The starting design is a helical minibinder of 79 residues that lays its first and third helices against a helical surface of its target, a MarR family transcriptional regulator from Desulfobacterales.

Target sequence: MDIVMTSHVSEIKPGKIIHNLFLEVFALHDVLFGIMDKVHEQAGLATSQHKVILVLTHTGPVTVPDIADRLGVSRQFVQTVCNQLSSRGFLQFIDNPRHKRSKLAVLTDPGRTAFQAAQQKENEIIERALPDLDPEKTAQACRLLKTIRQSLPSG

Starting design: SDEDPVERAIRLYKLAFEFADLAADAGLRLSPEEFDEAALRYARENGLEPESEEERREFERAFARARKFYLLLLAANEQ

Structure prediction before any mutation:
């Protein structure tokens, strides 16, 4: 009894099991990274546009440099994305009462509606691609991954 | 091609990573060029072929990602 239990425990390598989980997470991340740009575009918003709108949804009106700082990208890149959104009527620039030389990027009501519609389309595309996933097991996996992330030391 | 671009990308990544699994399971030692050539053949055998220079670059990116996973699987299997 103890020999079997000891051998089973000594042959179970929790670090190996966790390492294999991480290998699958890395693979899934790369697959999703390769697919999600197309999913976003089919849903009506490029990935970069999606990210800019997400920032504005949380912050309200802010400057292009503020968006760039939050996203960790160049101001020139963010300005290009904001111009694309503005040309679509999803974003507008208004005068900054605090700083005359800067403009505030402001999400329009059509922009909010387009973002919500894009998210609904993204969910529909994902559901069609993965129709057999068990929602309860998926929720359990989300909780496990969150627990692991929160247990790891911060930098 | 008239195929939905999202469905096409899903097929590409499915096939690329299936090949990585198969190659690692078989213990195949492939150079990067050999891996990419074999992955392309696998995709073609399953009815998926690049239709433009832009799409060829997309295939190359998918194969590079699958190759990275294949190398990690090989390393993990040796431990």
């Amino acid at each position: 009894m103890d020999i079997v239990m000891t051998s089973h425990v000594s042959e179970i390598k929790p670090g190996k099991i966790i390492h294999n989980l991480f290998l699958e997470v890395f693979a899934l991340h790369d697959v999703l990274f390769g697919i999600m740009d197309k999913v976003h575009e089919q849903a009506g918003l490029a990935t970069s546009q999606h990210k800019v709108i997400l920032v504005l949804t949380h912050t309200g009106p802010v400057t292009v440099p503020d968006i760039a700082d939050r996203l960790g990208v160049s101001r020139q890149f963010v300005q290009t994305v904001c111009n694309q959104l503005s040309s679509r009527g999803f974003l507008q620039f208004i005068d900054n009462p605090r700083h005359k030389r800067s403009k505030l990027a402001v999400l329009t009501d059509p922009g909010r509606t387009a973002f919500q519609a894009a998210q609904q389309k993204e969910n529909e595309i994902i559901e069609r691609a993965l129709p057999d996933l068990d929602p309860e097991k998926t929720a359990q996996a989300c909780r496990l991954l969150k627990t692991i992330r929160q247990s790891l030391p911060s930098g | 091609s008239d195929e939905d671009p999202v469905e096409r990308a899903i097929r590409l990544y499915k096939l690329a990573f299936e090949f990585a699994d198969l190659a690692a399971d078989a213990g195949l030692r492939l150079s990067p060029e050999e891996f990419d050539e074999a992955a392309l053949r696998y995709a073609r055998e399953n009815g998926l072929e690049p239709e433009s220079e832009e799409e060829r670059r997309e295939f190359e990116r998918a194969f590079a990602r699958a190759r990275k996973f294949y190398l990690l699987l090989l390393a993990a299997n040796e431990q």

On binder helix 1, V6, A9, I10, Y13 and F17 follow the target from Q42 back to A27. On helix 3, E58 and K68 form salt bridges with target K38 and D30, while binder F69 and L72 rest against target L23. All structures here come from modelling, and the effects on binding are predicted by scoring them, not measured. Each design mutates the best binder so far, called the reference.

Q: What happens with F to A at position 17 and L to I at position 72?

A: Predicted binding is weaker, and the start remains the reference. F17 covers target A27 and V31, and L72 meets target L23, but the variant cannot be placed reliably. Losing the ring may uncover a hydrophobic patch, though neither mutation is tested alone.

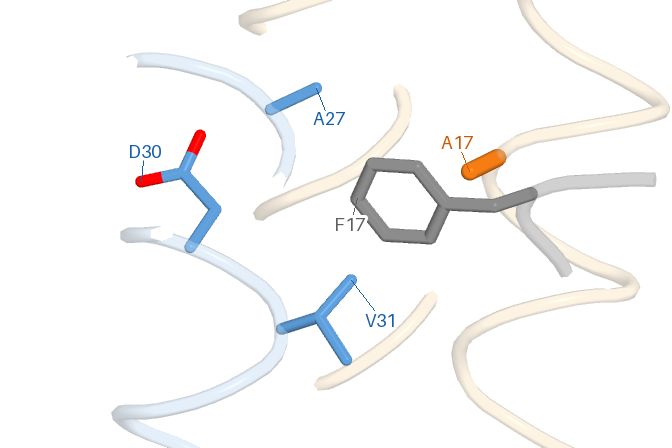
F to A at position 17, with the old side chain gray, the new one orange, and target A27, D30 and V31 blue. Throughout, dashed lines are the polar contacts of just the one model drawn; the description keeps to bonds found in a majority of the models.

Q: How does Y to L at position 13 fare?

A: It is a predicted loss. The tyrosine lies across target V31, G34 and I35, and with leucine no dependable arrangement emerges. Glycine has no side chain, so it probably leaves a shallow surface that suits a broad ring.

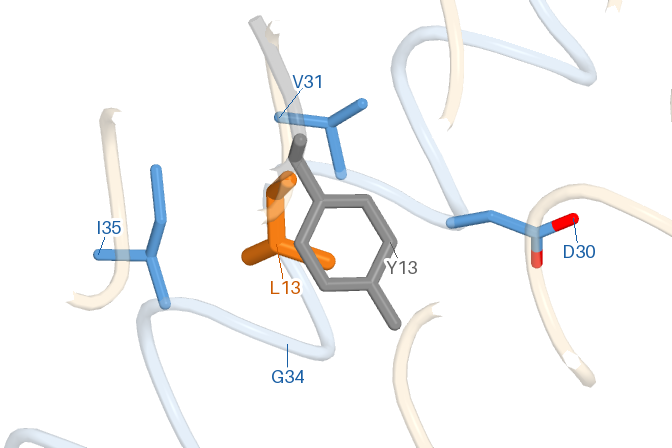
Y to L at position 13, beside target D30, V31, G34 and I35.

Q: What about F to N at position 17 with F to W at position 69?

A: This design is inferior by the score, and its placement is uncertain. The two phenylalanines share target A27 and extend to V31 and L23. Polar asparagine may match that surface poorly, or tryptophan may crowd it.

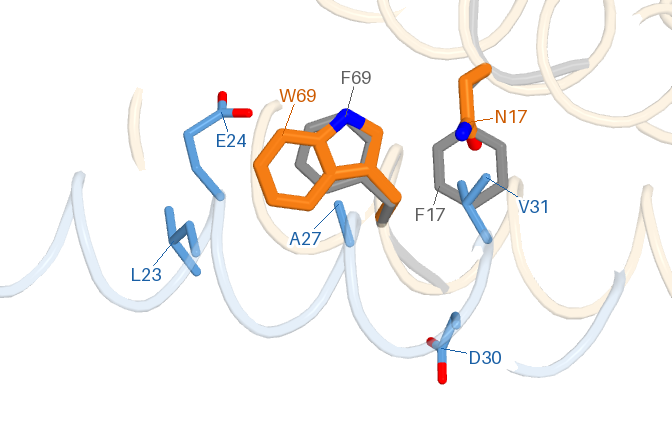
F to N at position 17 and F to W at position 69, overlaid on the reference pose near target L23, A27 and V31.

Q: What does F to Y at position 69 do?

A: Predicted binding is about the same, so the reference stands. The ring stays against target A27, exchanging its contact with target L23 for a hydrogen bond to target E24. The two changes may cancel.

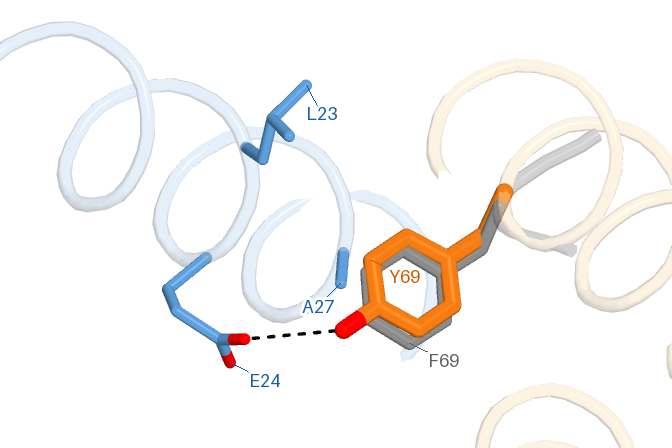
F to Y at position 69, with target L23, E24 and A27.

Q: And F to H at position 17?

A: The predicted effect is negative, with no clear binding mode. Histidine is aromatic but smaller and more polar, which suggests that target A27 and V31 need hydrophobic cover that not every ring supplies.

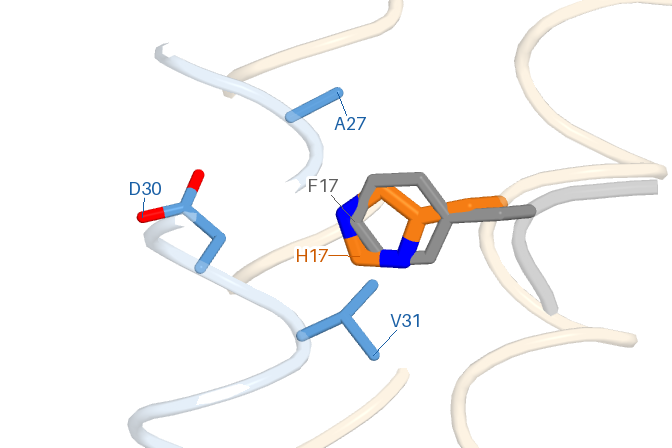
F to H at position 17, near target A27, D30 and V31.

Q: What follows from I to Y at position 10?

A: Weaker predicted binding follows. Isoleucine sits against target I35, whereas the tyrosine variant finds no convincing fit. A rigid ring with a polar tip may be hard to accommodate here.

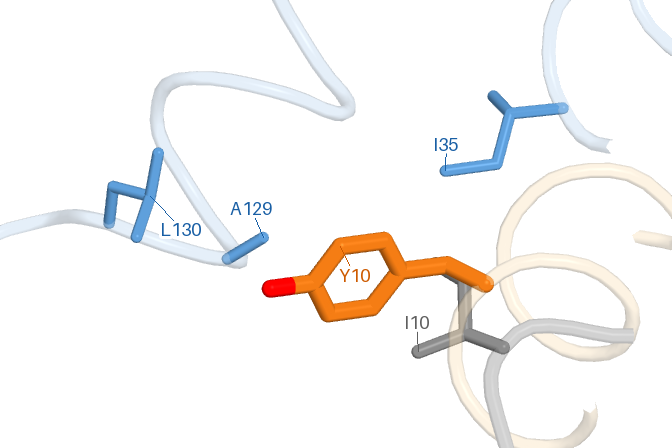
I to Y at position 10, among target I35, A129 and L130.

Q: How do A to L at position 9 and E to D at position 58 fare together?

A: They give a predicted gain and become part of the reference. Leucine keeps alanine's contact with target K38 and also reaches I35, plausibly burying more nonpolar surface. Aspartate preserves the salt bridge to target K38, which binder E54 now joins. Binder I10 also reaches target A129, while binder D21 comes near the like-charged target E24. Neither mutation can take sole credit.

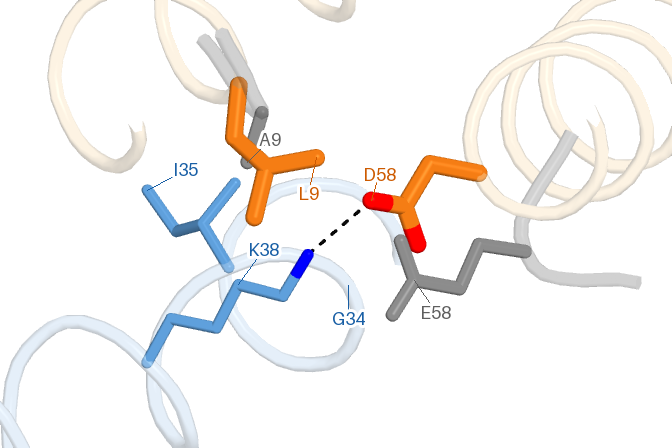
A to L at position 9 and E to D at position 58, with target G34, I35 and K38.

Q: What comes of F to T at position 69?

A: The predicted effect is neutral, and F69 stays. Threonine only grazes target A27 and D30, giving up the ring's packing on L23 and A27. Binder D21 is no longer close to target E24, which may compensate by easing repulsion.

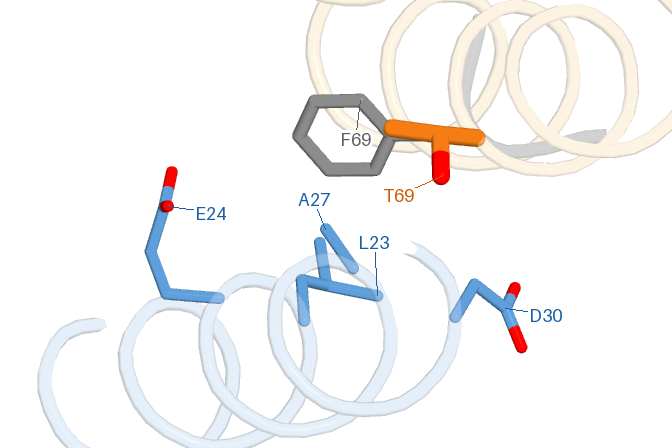
F to T at position 69, beside target L23, E24, A27 and D30.

Q: What happens with E to F at position 7?

A: Predicted binding is far stronger, making this the reference. Glutamate's salt bridge from helix 1 to target R128 gives way to a ring lying against target I125, R128 and A129. An exposed ion pair competes with water, so covering this patch, including arginine's hydrocarbon stem, is probably worth more.

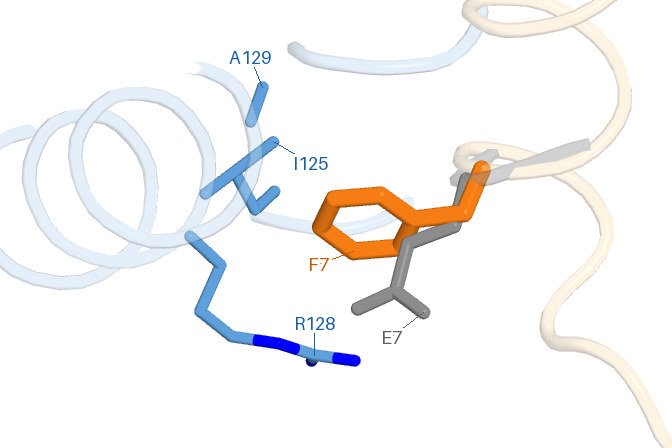
E to F at position 7, against target I125, R128 and A129.

Q: How about L to H at position 9?

A: It is inferior by the score. Histidine still contacts target I35 and K38 and adds a hydrogen bond to the backbone of G34, but binder A76 loses its backbone hydrogen bond to target K16. The new bond may not repay the cost of burying a polar ring.

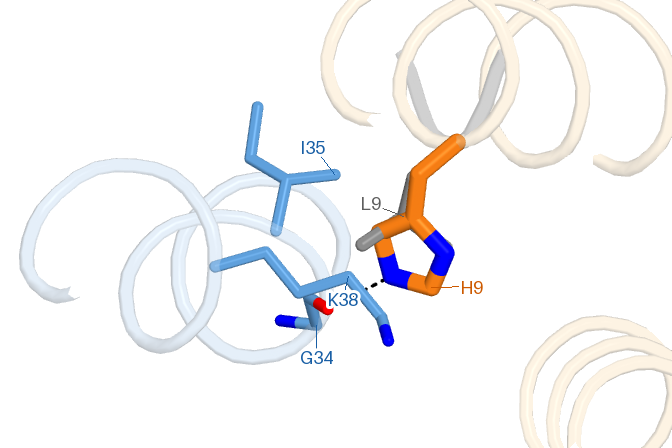
L to H at position 9, near target G34, I35 and K38.

Q: What do F to V at position 17 and L to A at position 73 do?

A: They bring a large predicted loss and leave the binder's position unresolved. L73 only brushes target L23, so suspicion falls on replacing the ring over target A27 and V31 with short valine, although the pair cannot prove it.

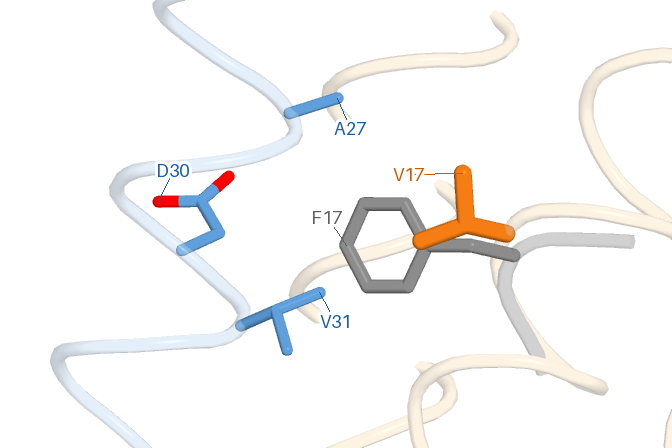
F to V at position 17, with target A27, D30 and V31.

Q: And F to I at position 7 with L to I at position 72?

A: The predicted effect is strongly negative. I7 retains target R128 but loses I125 and A129, and binder I72 scarcely reaches target L23. Binder A76's bond to target K16 also goes. New contacts from binder D4 to target R128 and binder V6 to target I125 apparently cannot replace the lost packing.

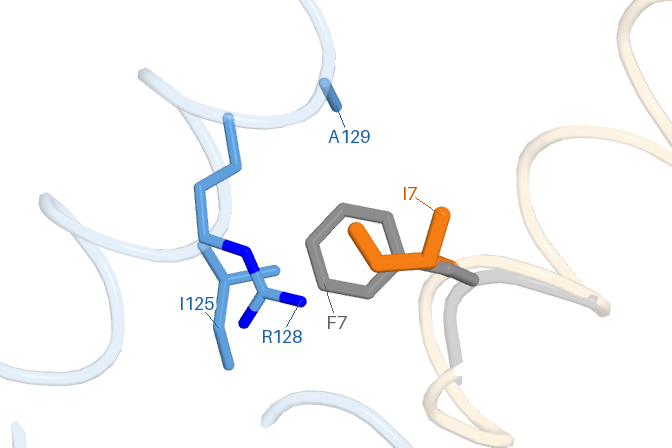
F to I at position 7, beside target I125, R128 and A129.

Q: What is the effect of Y to N at position 13?

A: Predicted binding is much weaker, and no trustworthy complex forms in the model. Small, polar asparagine presumably cannot cover target V31, G34 and I35 as tyrosine does.

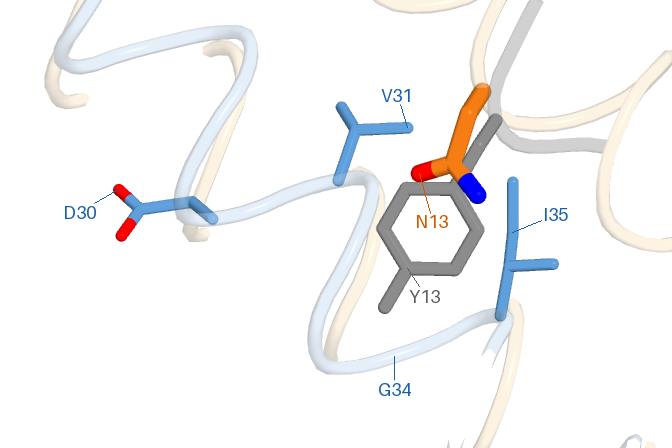
Y to N at position 13, near target D30, V31, G34 and I35.

Q: What about I to M at position 10 with F to R at position 69?

A: This design is superior by the score and becomes the reference. Methionine keeps the contacts with target I35 and A129. Arginine stays against target A27, hydrogen-bonds to the backbone of L23 and forms a salt bridge with E24. Binder D4 gains a salt bridge to target R128, while binder F7 and A76 lose target I125 and K16, respectively. Charge pairing or methionine's flexibility could explain the gain.

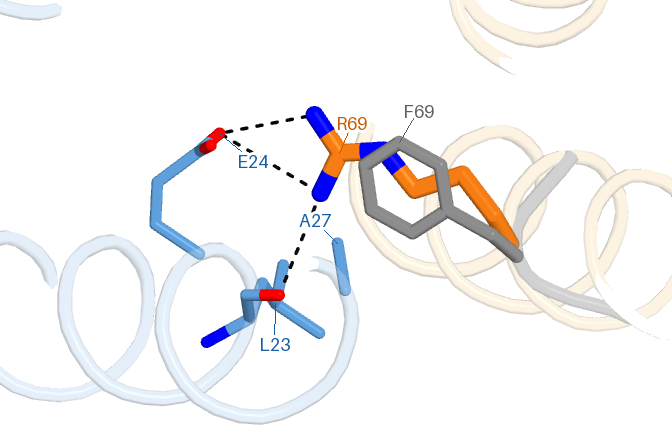
F to R at position 69, with target L23, E24 and A27.

Q: How do Y to K at position 13 and D to H at position 25 fare?

A: The result is a large predicted loss, without a reliable placement. Binder D25 has no lasting target contact, so the likelier cause is putting a charge where tyrosine covers target V31, G34 and I35.

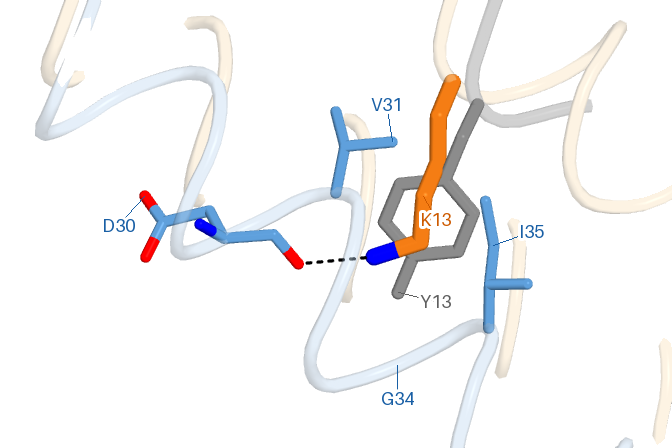
Y to K at position 13, beside target D30, V31, G34 and I35.

Q: What comes of E to R at position 37 with D to E at position 58?

A: The design is roughly level by the score and is not carried forward. Position 37, on helix 2, makes no consistent target contact in either form. Both acids at position 58 pair with target K38, suggesting that their length matters little.

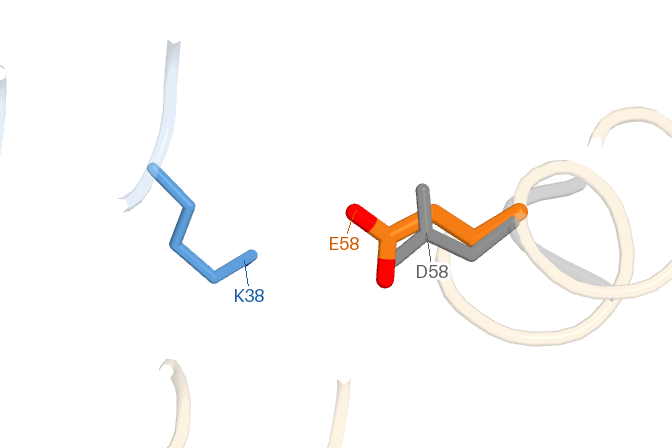
D to E at position 58, next to target K38.

Q: What does M to A at position 10 do?

A: It makes predicted binding weaker. Methionine spans target I35 and A129, whereas alanine only skims I35, probably leaving a gap between them.

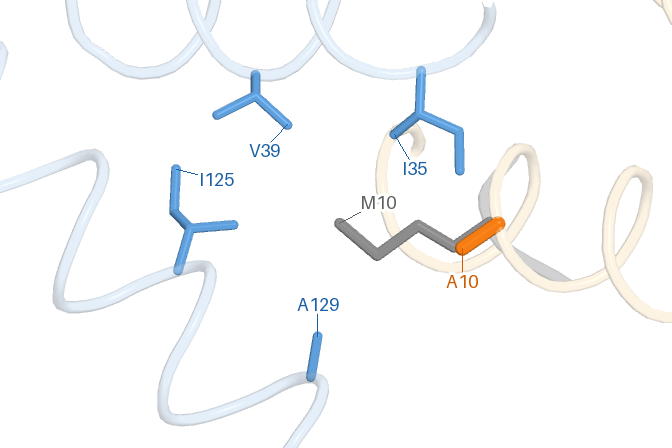
M to A at position 10, among target I35, V39, I125 and A129.

Q: How about V to A at position 6 with L to K at position 72?

A: This design is far inferior by the score. Valine's packing against target K38, V39 and Q42 shrinks to a backbone hydrogen bond with Q42. Binder L72 already has little contact with target L23, and lysine merely brushes target L23 and F26. Lost packing seems the likelier cause, but a charge beside nonpolar residues may contribute.

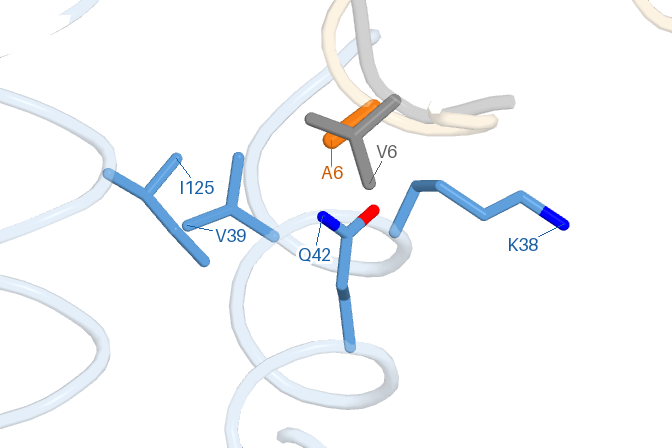
V to A at position 6, with target K38, V39, Q42 and I125.

Q: What happens with L to S at position 9 and R to V at position 65?

A: The predicted effect is negative. Serine makes only glancing contact with target G34, I35 and K38, where leucine fits against the latter two. Position 65 meets target D30 either way, though valine removes a positive charge near that acid, so both mutations may matter.

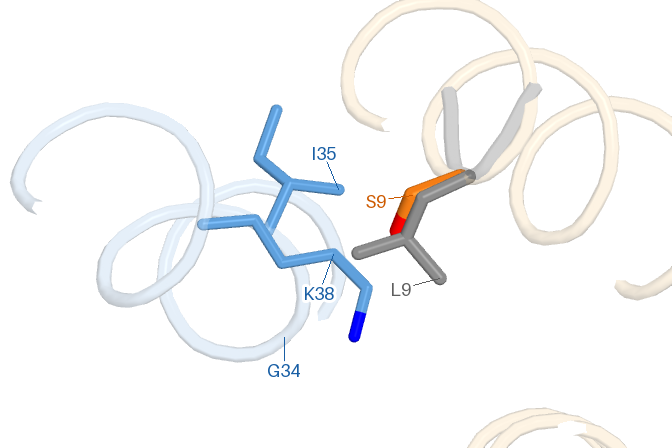
L to S at position 9, near target G34, I35 and K38.

The best design overall carries E to F at position 7, A to L at position 9, I to M at position 10, E to D at position 58 and F to R at position 69. Its interface is modelled with confidence, and its predicted binding is far stronger than the start's.

Final design: SDEDPVFRLMRLYKLAFEFADLAADAGLRLSPEEFDEAALRYARENGLEPESEEERRDFERAFARARKRYLLLLAANEQ

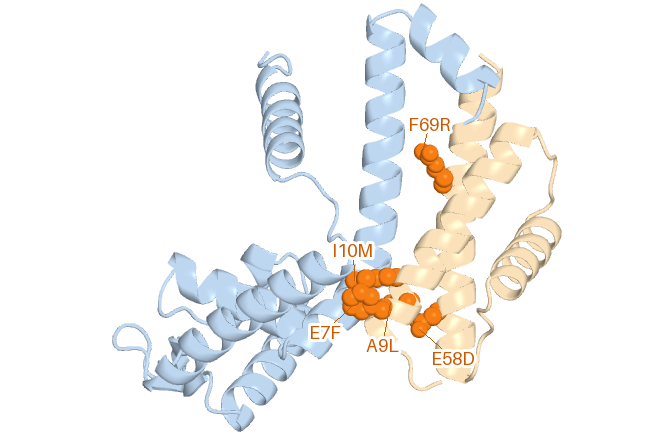
The whole final complex, with the target pale blue, the binder pale orange and side chains that differ from the start as orange spheres.

The predictions favor a broad hydrophobic face on binder helix 1. Aromatic rings suit position 7 over target R128 and A129, position 13 over target V31, G34 and I35, and position 17 over target A27 and V31. Aliphatic binder V6, L9 and M10 fill in around target I35, K38 and V39.

On helix 3, the favored design pairs charges: either acid at position 58 with target K38, binder K68 with target D30, and binder R69 with target E24, although position 69 tolerates several side chains. The predictions argue against shrinking the helix 1 contact residues, making them polar or charged, or placing tyrosine at position 10.